Nanobody variants against a Sulfolobaceae DNA-binding protein

Target, a DNA-binding protein from Sulfolobaceae: MSKDEKEEEKKVDVKSLVNIIPPASSLKKSKAPPKEKRVKMKKRPDIDQGIILISSKLATELGISDEAEVSVKGKRAKFKVIIQDGLPDTEIYGNDADMIKLGLEDNSTVSVRASK

Starting nanobody (VHH), numbered sequentially along the chain: QVQLQESGGGLVQPGSSLRLSCAASGFNLGDPPMHWVRQAPGKGPEWVSIIFGHSDPPNYATSVKGRFSISRDNPSKTLYLQMNSLRPEDSAVYYCARIIFSMAGGHFGFRFEYRGQGTQVTVSS

Folding the sequences together gives this model.
């Protein structure tokens, strides 16, 4: 633990949280009515609740910029979207607790679309 | 208590290769995915690669895909990053880490759960 000897000289209490802004996606916003695609949803322990990760390609294909709706068997939920380069365009990734709320096991098929 | 220790950095010429190592202690490498992250002077941290403890293939940032290869040896609790065809823009401090992808202030980002001290990679002629 190497983060506490500076507290009296600068009065900045810095945790290990880093507020990082990834490179802006080239994805344009404002595309209207959303297409849907059936994809696999996989659980990831490195993603906070209320968020899904999707590829740049999938986001472009579906017109997703910052929010998406995931639906399965009459259930649906909205998620904030993190777009990450290099991910497969046939999958999305989410937190285990969110998948449990949707009644999903790992690698279940869902429909995804832009939320607005 | 989780400890991560990176090594293997150095000063190399463009086109060279380096292999970074990350020794882990105090947790199992098998469940949470592990990441490499890098940070150049004056820039924010950049995600580089992920490896899973299960059979899913690793993944890479577009800027390094095809040149870098992440691997893991679970018995020795060691993570590796093989970096080939190095370019000056790969110069950075490289961290092995456990991170959480999150939204902060409406922006895509991540936070460190754990990271090491980093190892410096400098690519220049």
């Amino acid at each position: 633990m190497s983060k506490d000897e500076k507290e009296e000289e600068k009065k900045v209490d810095v945790k290990s949280l880093v507020n990082i802004i990834p490179p802006a996606s080239s994805l344009k916003k404002s595309k209207a009515p959303p297409k849907e695609k059936r994809v696999k949803m996989k659980k990831r322990p490195d993603i906070d609740q209320g968020i899904i990760l999707i590829s740049s390609k999938l986001a472009t294909e579906l017109g997703i910029s910052d929010e998406a709706e995931v639906s399965v068997k009459g259930k649906r939920a909205k998620f904030k979207v993190i777009i990450q380069d290099g991910l497969p365009d046939t999958e999305i990734y989410g937190n285990d607790a969110d998948m449990i709320k949707l009644g999903l096991e790992d690698n279940s098929t869902v429909s995804v679309r832009a939320s607005k | 208590q989780v400890q991560l220790q990176e090594s293997g950095g150095g000063l190399v010429q463009p086109g060279s290769s380096l292999r970074l190592s990350c020794a882990a202690s105090g947790f199992n490498l098998g469940d949470p995915p592990m990441h490499w992250v890098r940070q150049a002077p004056g820039k924010g941290p950049e995600w580089v690669s992920i490896i899973f403890g299960h059979s899913d293939p690793p993944n890479y940032a577009t800027s390094v895909k095809g040149r870098f290869s992440i691997s893991r040896d679970n018995p020795s609790k060691t993570l590796y990053l093989q970096m080939n065809s190095l370019r000056p823009e790969d110069s950075a401090v490289y961290y092995c880490a456990r991170i959480i992808f999150s939204m902060a202030g409406g922006h895509f980002g991540f936070r460190f759960e754990y990271r090491g001290q980093g190892t410096q990679v400098t690519v220049s002629s």

Every structure and outcome here came from computational prediction, not from an assay.

Step 1 made the binder edits H35->K in CDR1 and F101->Y in CDR3, which were predicted to be strongly deleterious. In the starting design, which remained the parent, H35 hydrogen-bonded to target D46. F101 formed backbone-to-backbone hydrogen bonds with target D46 and D48 and rested against D46, L53 and Q84. The variant could not be placed reliably on the target. Lysine may have missed the histidine's bonding geometry, or the added hydroxyl may have crowded the ring's site.

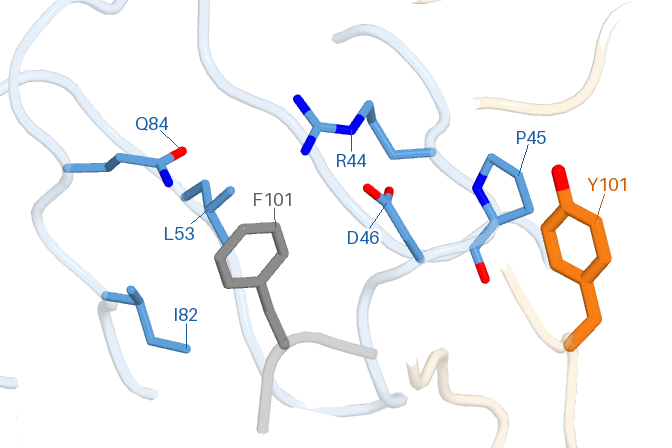
F101->Y on the parent's pose near target D46, L53 and Q84, with the old side chain gray, the new one orange and target residues blue. These views use one predicted model apiece and draw its polar contacts as dashes; the discussion ignores those that don't recur across predictions.

Step 2 paired N59->F in CDR2 with F101->H, and the prediction was strongly deleterious. Binder N59 had hydrogen-bonded to the backbone of target G86 and lain against L87. A phenylalanine side chain cannot make that bond, and histidine at 101 offers a smaller, more polar ring to target L53. With no dependable structure, neither edit could be singled out.

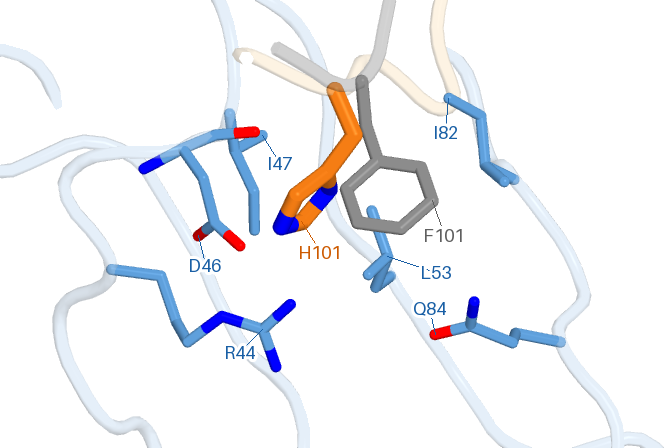
F101->H on the parent's pose, with target D46, L53, I82 and Q84.

In step 3, the CDR3 edits I100->E and F108->L were predicted to be highly deleterious. Binder I100 had sat against target D46, and binder F108 against I82 on a target strand. The new arrangement was uncertain, but a glutamate beside the acidic D46 would plausibly be repelled, and leucine might cover I82 less well.

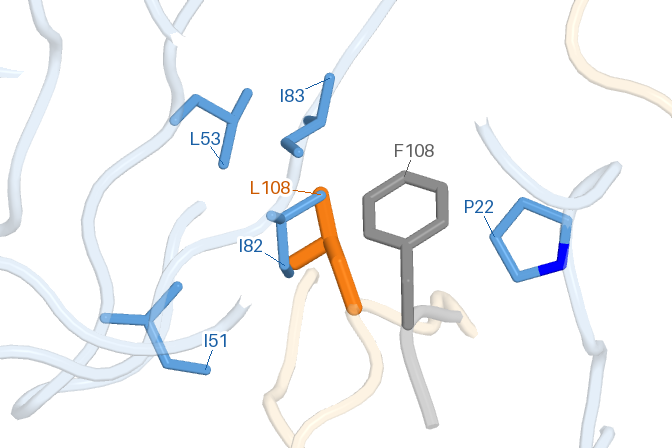
F108->L on the parent's pose, with target I51, L53 and I82.

Step 4 tried F112->Y alone in CDR3, with a deleterious predicted effect. Binder F112 had only grazed target S16, and the variant had no reliable placement. So faint a contact did not explain the cost of one hydroxyl.

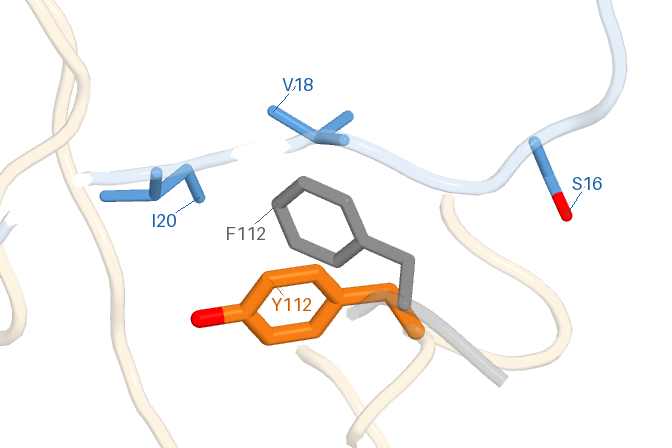
F112->Y on the parent's pose, with target S16, V18 and I20.

Step 5 combined I99->V and F108->L in CDR3 and was predicted to be deleterious. Binder I99 had just brushed target D46, while F108 had leaned on target I82. Both edits made hydrophobic side chains smaller, perhaps loosening the loop or its fit, though the model gave no trustworthy complex to check.

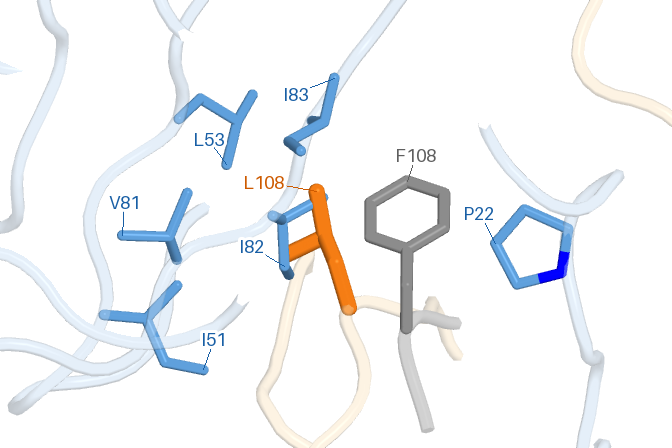
F108->L on the parent's pose, with target I51, V81 and I82.

The step 6 edits, F101->K and S102->F, were predicted to be severely deleterious. These CDR3 neighbours had held the target's acidic loop, with binder S102 lying against target D48. Their new contacts could not be established. Any attraction from the lysine apparently failed to offset the loss of a ring at 101, the added bulk at 102, or both.

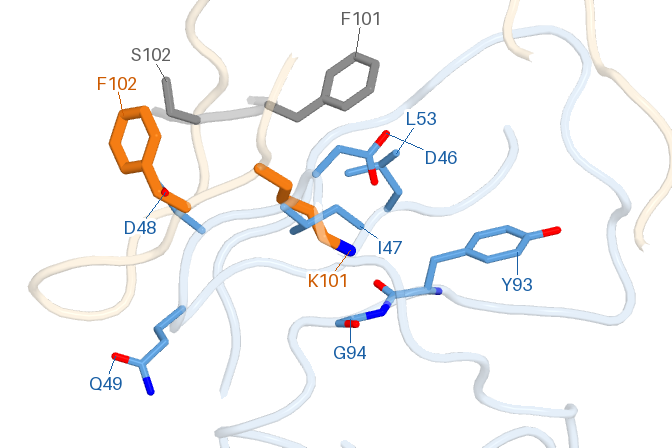
F101->K and S102->F on the parent's pose, with target D46, D48 and L53.

Step 7 brought F101->Y and F108->L together, and the pair was predicted to be deleterious. The two phenylalanines had covered target L53, Q84 and I82 between them, and where their replacements lay was unclear. The loss was milder than in steps 1 and 3, which suggested that H35->K and I100->E had carried costs of their own.

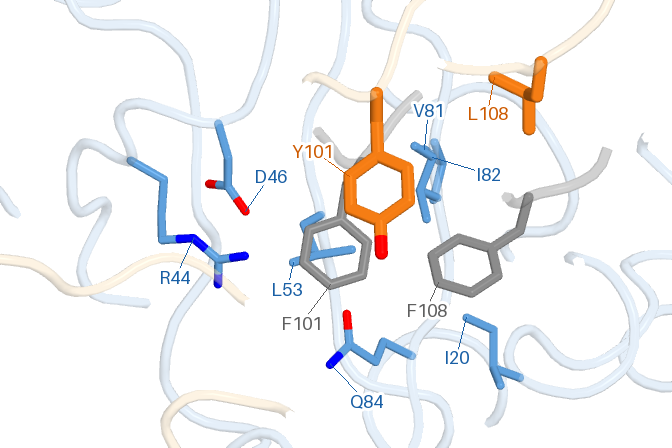
F101->Y and F108->L with target D46, L53, I82 and Q84.

For step 8, D56->Y in CDR2 with F101->E, the predicted effect was strongly deleterious. Binder D56 had formed a salt bridge with target K42, which tyrosine cannot keep. Glutamate at 101 would also bring negative charge close to target D46 and D48. Either could account for the loss, and no convincing binding mode emerged.

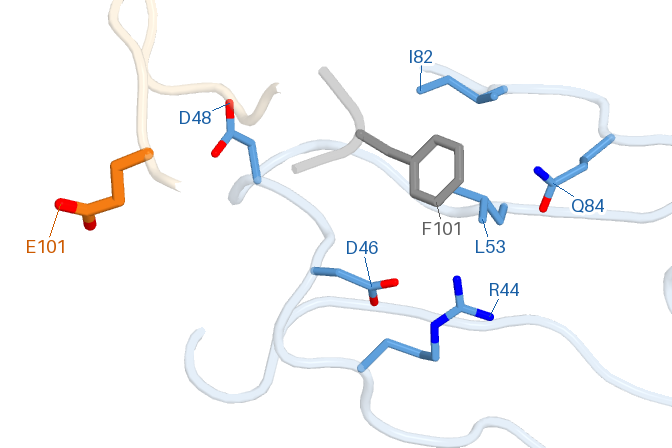
F101->E on the parent's pose, with target D46, D48 and L53.

Step 9 made the single edit I99->R, which was predicted to be deleterious. Binder I99 had lain at the very edge of target D46, and the arginine variant had no well-defined position. An opposite charge nearby was evidently not enough, possibly because the isoleucine helped support the base of CDR3.

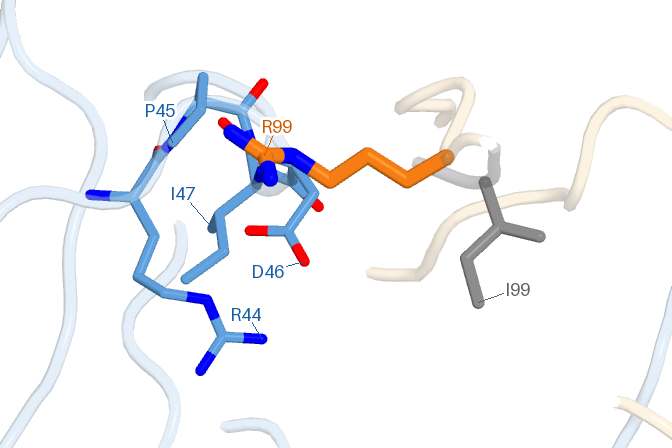
I99->R on the parent's pose, with target R44, P45, D46 and I47.

In step 10, F101->R with A104->D in CDR3 was predicted to be highly deleterious. Binder A104 had made no consistent target contact, whereas F101 touched both the acidic loop and the adjoining strands. Losing the ring seemed the likelier cause, but the structure was uncertain and the aspartate might also have disturbed CDR3. The starting design was still the parent.

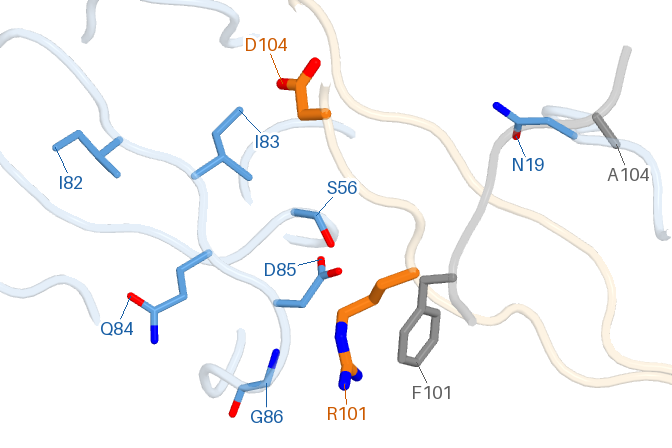
F101->R and A104->D with target I82, Q84, D85 and G86.

Step 11 introduced E113->L in CDR3, which was predicted to be beneficial and gave a new parent. Neither side chain kept a contact with the target, but the binder shifted and its framework K65 gained a hydrogen bond to the backbone of target G86. The effect therefore looked indirect. Leucine may have altered how CDR3 was held, or shedding a negative charge may have suited the acidic target loop.

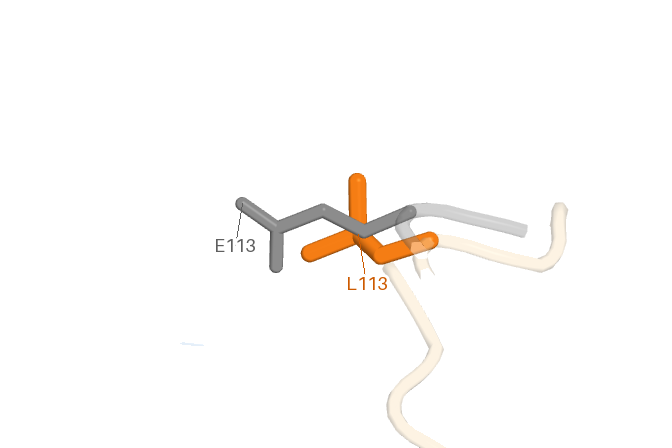
E113->L, with no target residue close enough to draw.

Step 12 added N59->W and F108->Y, and the predicted effect was beneficial, so both were carried forward. In the shifted parent, binder N59 had only skimmed target G86, L87, P88 and Y93. Tryptophan settled against L87, P88 and Y93, a largely nonpolar patch suited to a broad ring. Binder Y108 gave up the contact with target I82, the binder moved again, and K65 lost its bond to target G86. The new packing may have helped, but the gain could not be assigned to either edit.

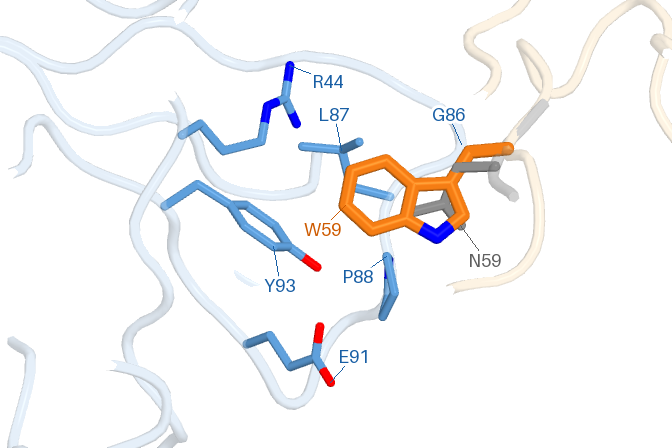
N59->W with target G86, L87, P88 and Y93.

Step 13, I99->V with S102->R, was predicted to be severely deleterious. In this parent, binder S102 both touched and hydrogen-bonded to target D48, while I99 still scarcely reached target D46. No reliable complex was obtained. Arginine may have been too long for a spot that serine fitted closely, although the valine could also have contributed.

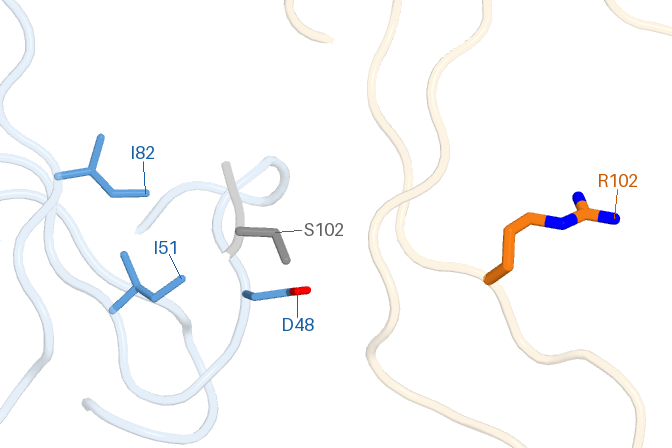
S102->R on the parent's pose, with target D48, I51 and I82.

Step 14 tested F101->N by itself, and the prediction was strongly deleterious. Binder F101 had nestled among target D46, I47, L53, I82 and Q84 while keeping its backbone bonds to D46 and D48. The variant could not be positioned with confidence. Asparagine can in principle make the same backbone bonds, so this isolated edit pointed to the ring, which probably filled the hydrophobic site and held the backbone in register.

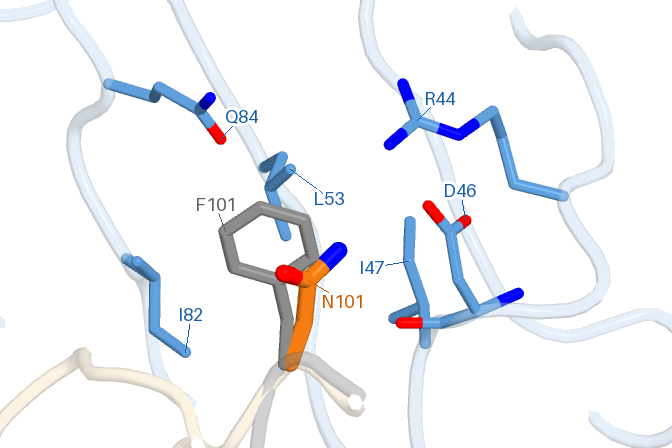
F101->N on the parent's pose, with target D46, I47, L53 and I82.

In step 15, W59->N and I100->E were together predicted to be highly deleterious. They removed the tryptophan lying on target L87, P88 and Y93 and the isoleucine lying on target D46, leaving the new contacts undetermined. As in step 3, a large loss accompanied glutamate at binder position 100, consistent with repulsion from target D46. The step 12 design remained the parent.

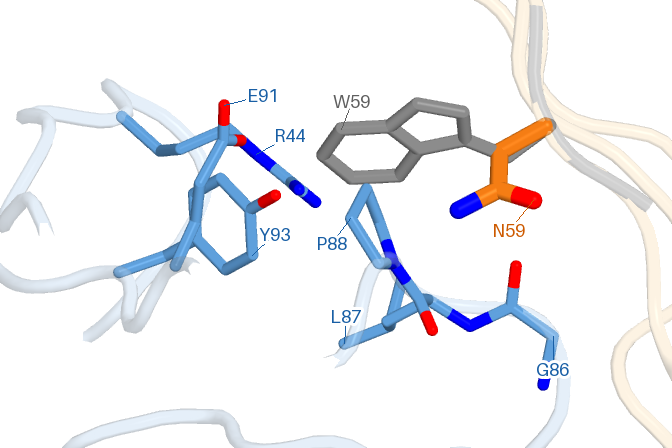
W59->N on the parent's pose, with target L87, P88 and Y93.

Step 16 paired F52->Q with W59->N in CDR2; the variant was predicted to be beneficial and became the parent. Binder F52 had pressed against target R44, which Q52 touched only lightly. Binder N59 kept contact with target L87 but not P88 or Y93, and K65 regained its bond to the backbone of target G86. That bond may have compensated for the lost packing, though neither edit was isolated. Since asparagine at 59 was acceptable here, I100->E became the likelier cause of the loss in step 15.

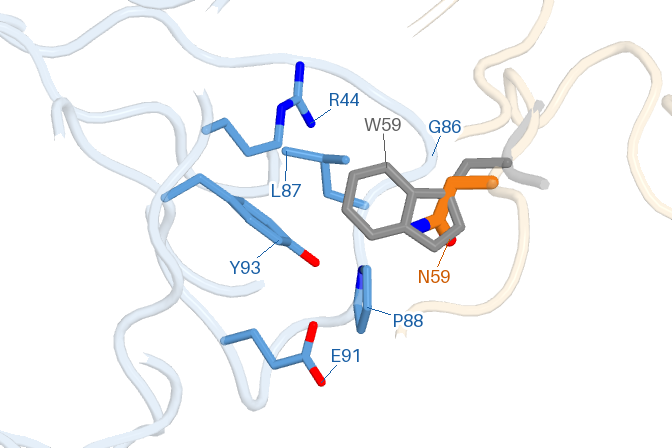
W59->N with target R44, G86, L87, P88 and Y93.

Step 17 combined F101->Y with R111->W in CDR3 and was predicted to be strongly deleterious. Binder F101 had occupied its usual site, and R111, salt-bridged to target D48 at the start, by now made only glancing contact with it. The variant's placement was unreliable. A hydroxyl in a nonpolar site, or the swap of a positive charge for a bulky ring near the acidic loop, could each have hurt.

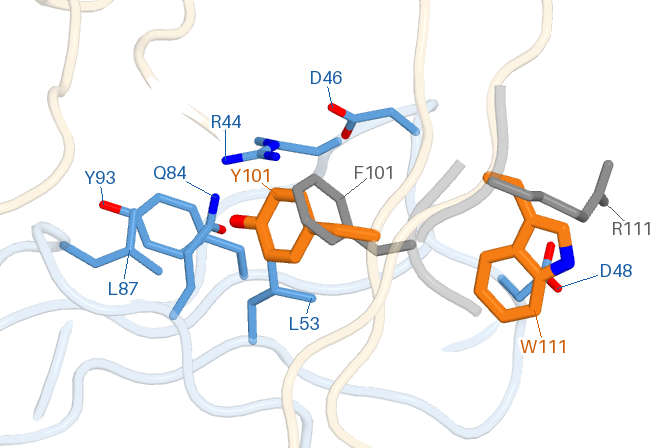
F101->Y and R111->W on the parent's pose, with target D46, D48, L53 and Q84.

The best design overall was the step 16 variant: QVQLQESGGGLVQPGSSLRLSCAASGFNLGDPPMHWVRQAPGKGPEWVSIIQGHSDPPNYATSVKGRFSISRDNPSKTLYLQMNSLRPEDSAVYYCARIIFSMAGGHYGFRFLYRGQGTQVTVSS

It carried F52->Q, F108->Y and E113->L, with position 59 back to asparagine. Together these edits were predicted to be strongly beneficial relative to the start, and the interface was modelled with confidence.

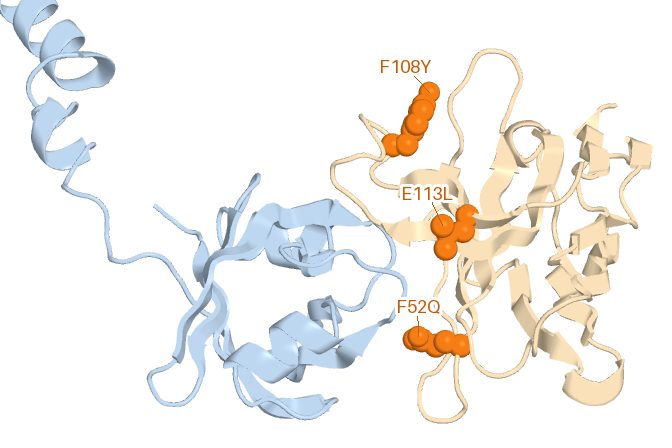
The whole final complex, with the target pale blue, the binder pale orange and the side chains that differ from the start as orange spheres.

Against this target, the predictions favored a CDR3 that pairs its backbone with the target's D46 to D48 loop and sets a phenylalanine at 101 against target I47, L53, I82 and Q84. Every variant that replaced F101 fared worse, even with tyrosine, although only asparagine was tested alone. Around that anchor, the best design had hydrogen-bonding side chains at H35 and S102 for target D46 and D48. It also had nonpolar ones at P33 for target P45 and D46, at I100 for target D46, and at M103 for target I51, K80 and I82.

Further out, the favored binder kept an acidic D56 opposite target K42, I50 against target R44 and W47 against target Q84, while framework T62 and K65 hydrogen-bonded to target D85 and G86. Several of these positions were never edited and were supported only by the modelled contacts. Binder position 59 accepted asparagine or tryptophan depending on the accompanying edits, position 52 did not require a ring, and leucine was preferred to glutamate at 113 despite having no steady contact.

The predictions disfavored polar or charged replacements at binder position 101, arginine at 99 and tyrosine at 112. On the weaker evidence of paired edits, they also argued against glutamate at 100, bulky residues at 102, lysine at 35 and leucine at 108. No variant that added positive charge beside the target's acidic loop improved on its parent, so close fit and well-placed hydrogen bonds appeared to matter more there than opposite charge alone.